# Editing a nanobody against the pyocin activator protein PrtN

The target, PrtN from an unclassified Bradyrhizobium (possibly a single domain of it): MLTGDCMTMLDLRQHYSSGGKPASRSFIYALEAQGELPPSVLLGGKRVWSRHAVLERDAARFRKAEERAVSSGKAA

The starting nanobody (VHH): EVQLVESGGGLVQAGGSLRLFCAASGFTVRNKWMAWLRQAPGKRREWVALILTDDFTDYADSVKDRFTISRDNAKNTVSLQMNSLKPEDTAIYFCARLGIRGIDLWGQGTQVTVSS

A model of the two together, with the target as the first chain:
Amino acid sequence: MLTGDCMTMLDLRQHYSSGGKPASRSFIYALEAQGELPPSVLLGGKRVWSRHAVLERDAARFRKAEERAVSSGKAA
Amino acid sequence: EVQLVESGGGLVQAGGSLRLFCAASGFTVRNKWMAWLRQAPGKRREWVALILTDDFTDYADSVKDRFTISRDNAKNTVSLQMNSLKPEDTAIYFCARLGIRGIDLWGQGTQVTVSS
Repeated sequence: MLTGDCMTMLDLRQHYSSGGKPASRSFIYALEAQGELPPSVLLGGKRVWSRHAVLERDAARFRKAEERAVSSGKAA
Repeated sequence: EVQLVESGGGLVQAGGSLRLFCAASGFTVRNKWMAWLRQAPGKRREWVALILTDDFTDYADSVKDRFTISRDNAKNTVSLQMNSLKPEDTAIYFCARLGIRGIDLWGQGTQVTVSS
């Protein structure tokens, strides 16, 4: 597995930064509990996530949120 | 001030092509999550294309293989190349910036009309 193709917990926290501050571990665990992260794998005892799979989940989450917003809040 | 301004809309014949541009000011588009959406009269707004970090892109099934989203960091723009246009592509097209919780900045939109 190529290093550039994987993300660690620190990488995820930086990826979801808000206001210049990395996301907390609790935020990442909440995403995982909600099924908003791909499955992790152990690489030499270290938990990592596929960068591409993370981006696919980000896109899917946006698509679902946009679809729900349109369906529930439609106005003239 | 932070804003997005769309341009490049107009009238085009079915089967033709058109390129839309979205100019950002007050922030840089580099590694920002950006999208194009559209809304036809009397219809729901729908997402069209998105571009995330590392220029990861995704498209609505209805436009896949016909539309291409891209980013120009030097010009601070996002563009949408639209090929093989159909009358059902007629809509107001909006550029948007995405935050973690959804869209946090909208452009005013540009009209695209595809005649048969």

The site on the target is mostly helical. It takes in H15, Y16, F27, L31 and much of the stretch from R51 to V70, along with the loop residues S18, A75 and A76, so it mixes hydrophobic and charged side chains.

All structures and binding outcomes here are computed predictions, and none comes from an experiment. Residues are numbered sequentially along each chain, without an antibody numbering scheme. Each step edits the template, meaning the best binder so far. The first template is the starting nanobody, which has no reliable predicted position on the target.

## 1. T53D

Problem: What happens when T53D puts a negative charge into the binder's CDR2 loop?

Solution: The result is expected to be a weaker binder, and T53 stays. Aspartate replaces a branched, neutral side chain with a carboxylate, which is costly to bury without a partner. Neither design is placed reliably, however, so no contact explains the decline.

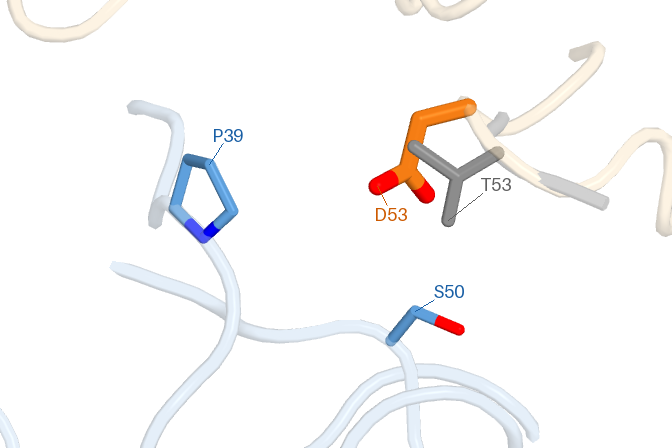
T53D near target P39 and S50, with the old binder laid onto the new pose, the old side chain gray, the new one orange and target residues blue. These views use one predicted model apiece and draw its polar contacts as dashes; only those that persist from model to model count as bonds in the text.

## 2. L98F

Problem: How does the template respond to L98F, which exchanges leucine for an aromatic residue in CDR3?

Solution: A weaker binder is expected, so the edit is dropped. Phenylalanine keeps the position hydrophobic while making it larger and flatter. With the docking uncertain before and after, its fit against the target cannot be judged.

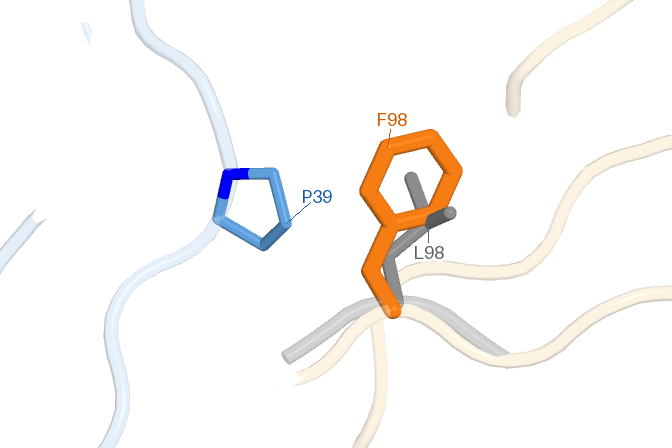
L98F beside target P39, with the old binder overlaid on the new pose.

## 3. D54S

Problem: D54S removes a negative charge from CDR2. What follows?

Solution: This variant is expected to bind more weakly, and the template keeps D54. Serine can form hydrogen bonds but cannot make a salt bridge. The charge may be useful, although neither design has a pose firm enough to show it.

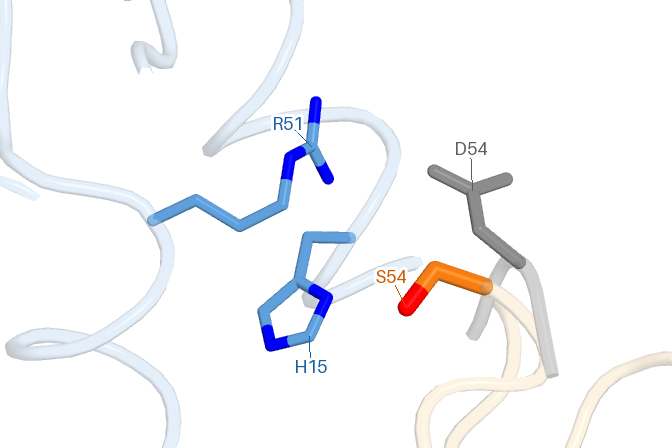
D54S with target H15 and R51, the old binder superimposed on the new pose.

## 4. D58N

Problem: What does D58N do by turning a CDR2 carboxylate into an amide?

Solution: It is expected to make a weaker binder and is set aside. Asparagine is nearly the same size as aspartate, which suggests that charge or hydrogen bonding matters more than bulk here. There are no dependable contacts to confirm this.

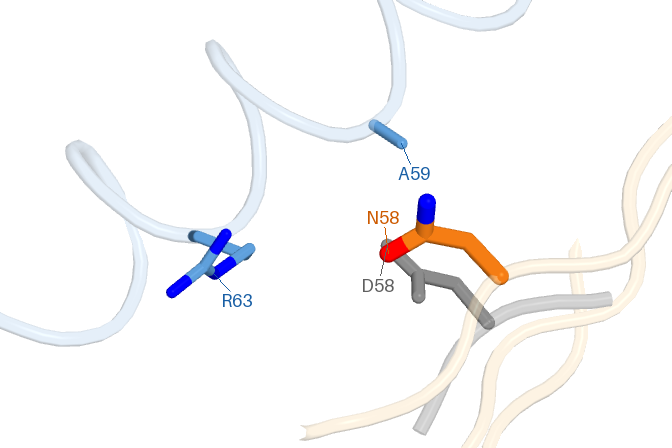
D58N alongside target A59 and R63.

## 5. I103Q

Problem: How does a polar side chain fare in CDR3 with I103Q?

Solution: The prediction is for a weaker binder, leaving I103 in the template. Glutamine trades a branched hydrocarbon for a flexible amide. Lost hydrophobic packing is one possible cause, but both poses are too uncertain to tell.

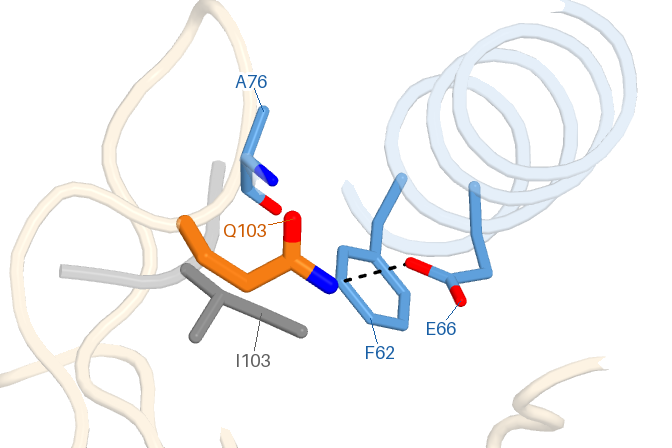
I103Q with target F62, E66 and A76.

## 6. L52Y

Problem: What comes of enlarging a CDR2 leucine through L52Y?

Solution: Binding is expected to weaken, so the binder retains L52. Tyrosine brings a rigid ring and a hydroxyl, which need more room and usually a polar partner or water. Neither design docks convincingly enough to show whether those needs are met.

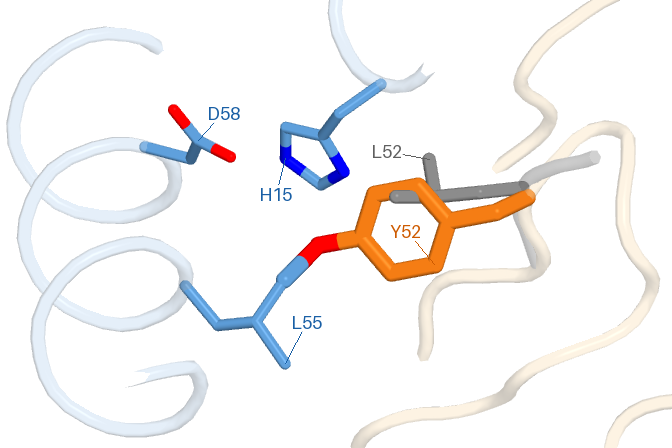
L52Y near target H15, L55 and D58, with the old binder laid onto the new pose.

## 7. L98D

Problem: L98D makes a hydrophobic CDR3 position acidic. How does it compare with the template?

Solution: It is expected to be a weaker binder and is not carried forward. Aspartate offers little nonpolar surface and strongly prefers water. That could be a poor match for this position, though no trustworthy pose identifies its neighbors.

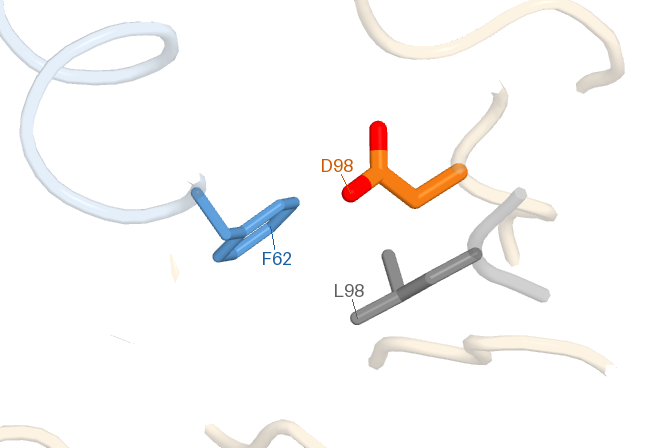
L98D next to target F62.

## 8. F56R

Problem: What is the effect of F56R, which swaps a CDR2 ring for a long, positively charged side chain?

Solution: The edited nanobody is expected to be the weaker binder, and F56 remains. Arginine is more flexible and much more polar than phenylalanine. The binding geometry is unresolved in both designs, so the cause stays open.

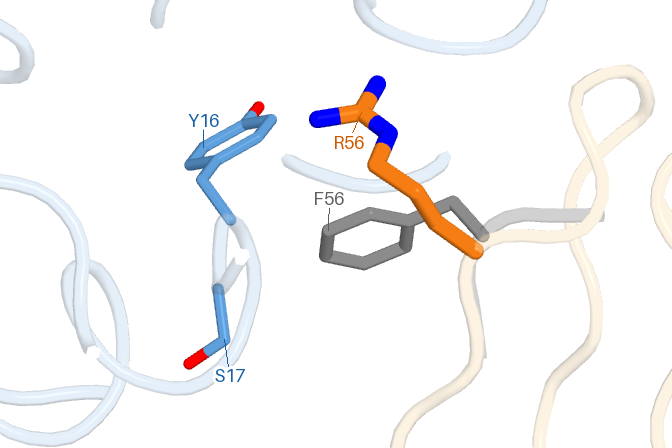
F56R with target Y16 and S17, the old binder overlaid on the new pose.

## 9. F56T

Problem: What if F56T puts a small, neutral residue at the same CDR2 position?

Solution: Again a weaker binder is expected, and the template is unchanged. Threonine and arginine differ in size and charge, yet both remove the phenyl ring. This hints that the ring is useful, without reliable contacts to say why.

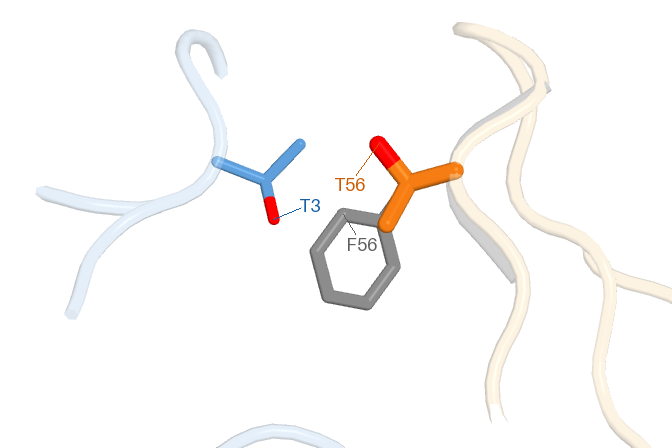
F56T near target T3, with the old binder superimposed on the new pose.

## 10. I100T

Problem: How does I100T, a smaller and more polar choice in CDR3, affect the design?

Solution: The design is expected to bind more weakly, so I100 is kept. Threonine preserves isoleucine's branching near the backbone but has less hydrophobic surface. That surface may matter, though the placement is doubtful with either residue.

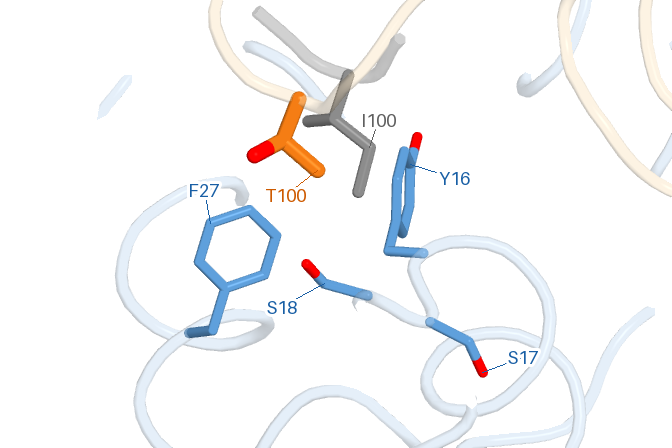
I100T among target Y16, S17, S18 and F27.

## 11. W33Q

Problem: What happens when W33Q replaces the large indole ring in CDR1 with an amide?

Solution: The variant is expected to bind about as well as the template, which keeps W33. Since neither has a settled pose, the tie says little about what tryptophan could contribute to a well-formed interface.

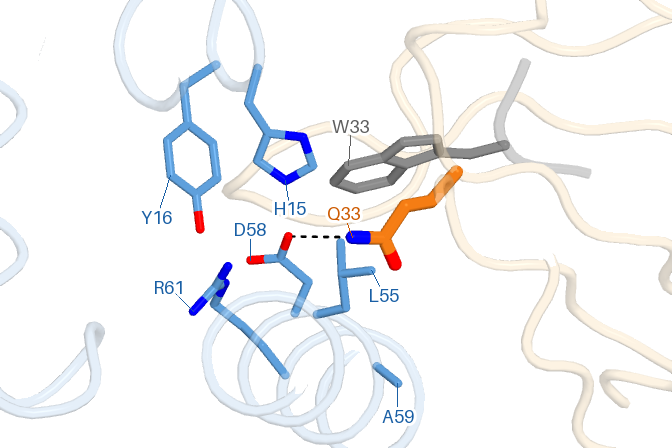
W33Q with target H15, Y16, L55, D58, A59 and R61.

## 12. G99D

Problem: G99D gives a CDR3 glycine an acidic side chain. What is the result?

Solution: This design is expected to be a far stronger binder and becomes the template. With glycine there is no reliable pose, whereas now there is one, in which binder D99 forms a hydrogen bond to S18 in a target loop.

A carboxylate is a good acceptor for a serine hydroxyl, so this bond may help position CDR3. Replacing glycine also restricts the backbone, which may favor a loop shape that suits the site. This edit alone cannot separate the two effects.

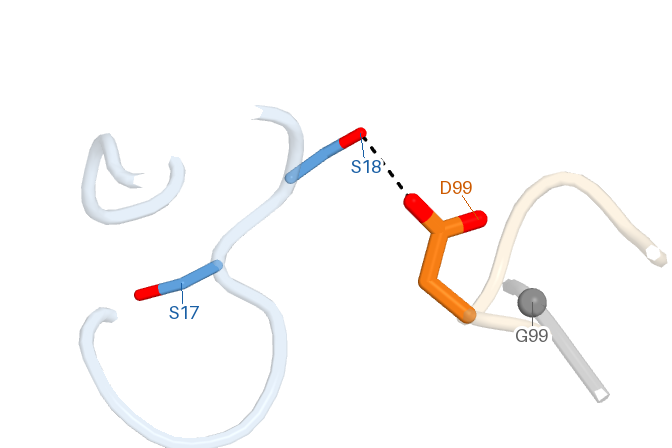
G99D beside target S17 and S18.

## 13. L98F

Problem: How does L98F fare in CDR3 now that the template carries D99 next door?

Solution: This time a stronger binder is expected, and F98 joins D99 in the template. Both leucine and phenylalanine rest against target F62, but other contacts shift. Binder A35 now meets target F62, binder L37 reaches target E66, and binder I100 touches target L31. The hydrogen bond from binder D99 to target S18 disappears.

Contact between the two rings may seat the nanobody more snugly. The same edit is unfavorable in step 2, so its benefit depends on D99, perhaps because the loop must first be positioned. The gain also suggests that the bond to target S18 is dispensable.

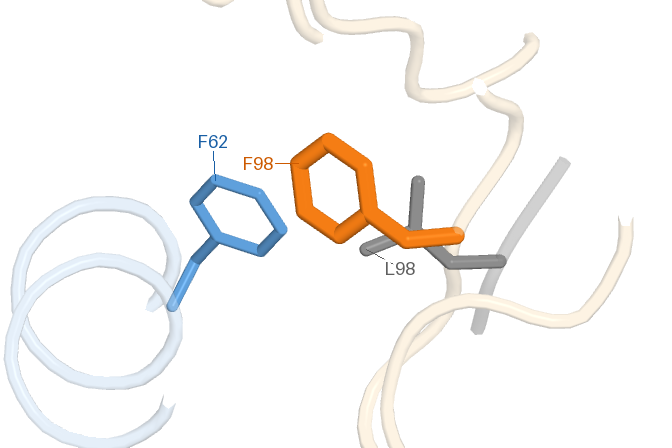
L98F next to target F62.

## 14. L52F

Problem: What does the same exchange of leucine for phenylalanine do in CDR2, as L52F?

Solution: Here it is expected to give a weaker binder, and L52 stays. Either side chain lies against target L55, D58 and A59, but with phenylalanine, binder A35 loses its contact with target F62. The larger ring may nudge the nanobody away from the helix, a reading consistent with the decline for tyrosine in step 6.

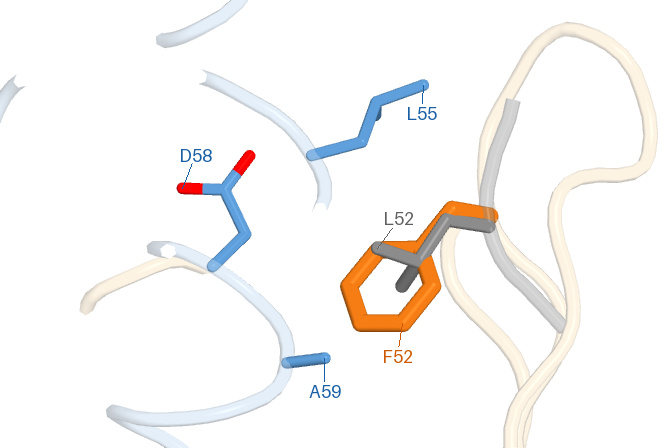
L52F with target L55, D58 and A59.

## 15. F98Y

Problem: F98Y adds a hydroxyl to the CDR3 ring. How does the design respond?

Solution: A far weaker binder is expected, so the template holds on to F98. Both rings contact target F62, and the contacts do not account for so large a drop. One possibility is that the hydroxyl enters a tight, nonpolar space where it sheds water without finding a hydrogen-bond partner.

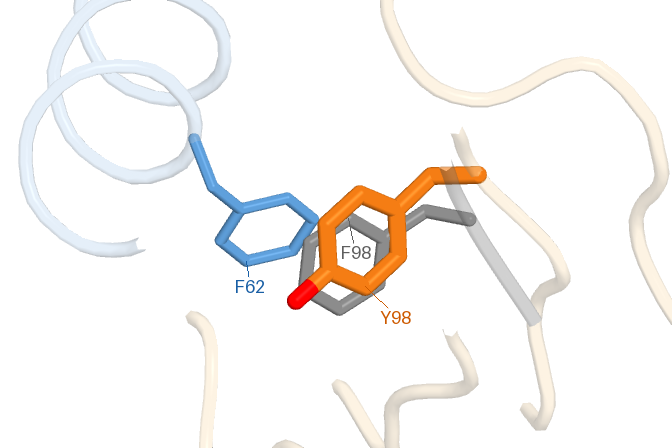
F98Y beside target F62.

## 16. F56I

Problem: What follows when F56I replaces the CDR2 ring with a branched side chain that is still hydrophobic?

Solution: The variant is expected to be a much weaker binder and is discarded. Binder F56 spans target H52, L55, E56 and A59, whereas isoleucine reaches only L55. In the framework, binder L37 loses target E66, binder R44 gains packing and a backbone hydrogen bond with target G73, and binder W47 gains a hydrogen bond to target E67.

These new bonds evidently do not compensate. Together with the arginine and threonine results, this suggests that the position needs a broad ring and that hydrophobicity alone is insufficient.

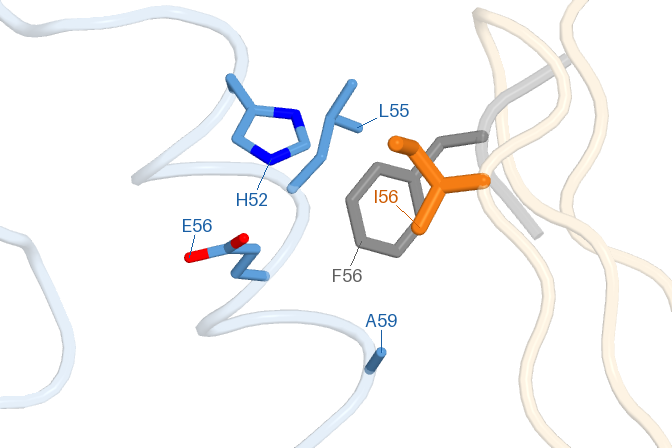
F56I with target H52, L55, E56 and A59.

## 17. L52R

Problem: How does a positive charge in CDR2, introduced by L52R, change the design?

Solution: It is expected to be a far weaker binder, and the edit is dropped. Leucine nestles against target L55, D58 and A59, while the arginine variant has no reliable pose at all. Although target D58 could in principle pair with arginine, the tyrosine, phenylalanine and arginine results all suggest a patch suited to a compact hydrophobic residue.

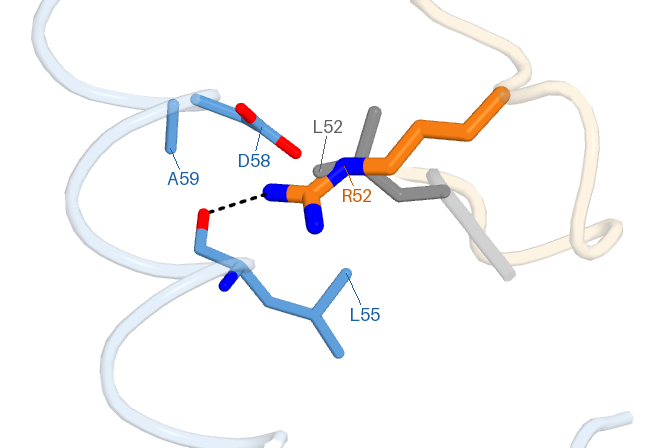
L52R near target L55, D58 and A59.

## The resulting design

The best design is the template from step 13, carrying G99D and L98F. It has a confidently modelled interface and is expected to be a far stronger binder than the start.

Its sequence: EVQLVESGGGLVQAGGSLRLFCAASGFTVRNKWMAWLRQAPGKRREWVALILTDDFTDYADSVKDRFTISRDNAKNTVSLQMNSLKPEDTAIYFCARFDIRGIDLWGQGTQVTVSS

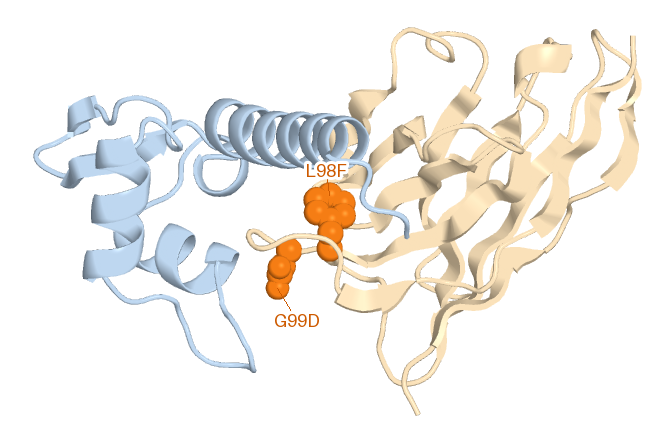
The whole final complex, with the target pale blue, the binder pale orange and the side chains changed by L98F and G99D as orange spheres.

## What this target wants from a binder

The predictions favor a hydrophobic cluster around target F62, formed by binder A35, W47, L50, F98 and I103. Phenylalanine is preferred at binder position 98 once aspartate replaces glycine at 99. Nearby, binder I100 covers target Y16, F27, L31 and R61. Binder W33 meets target H15, Y16 and D58, though its importance in this pose is untested.

In CDR2, the predictions favor a compact leucine at 52 and a broad phenylalanine at 56, both against target L55 and A59. Salt bridges flank this packing: binder D54 with target R51, and binder D58 with target R63. The framework adds another, from binder R45 to target E66, while binder L37 and R44 lean on target E66 and V70 respectively. No edit tests these framework residues.

The predictions weigh most heavily against a ring hydroxyl at binder position 98, isoleucine at 56 and arginine at 52, and they also disfavor rings at 52. With less structural support, they advise against neutralizing binder D54 or D58, adding an acid at 53 or 98, or making 56, 100 or 103 polar.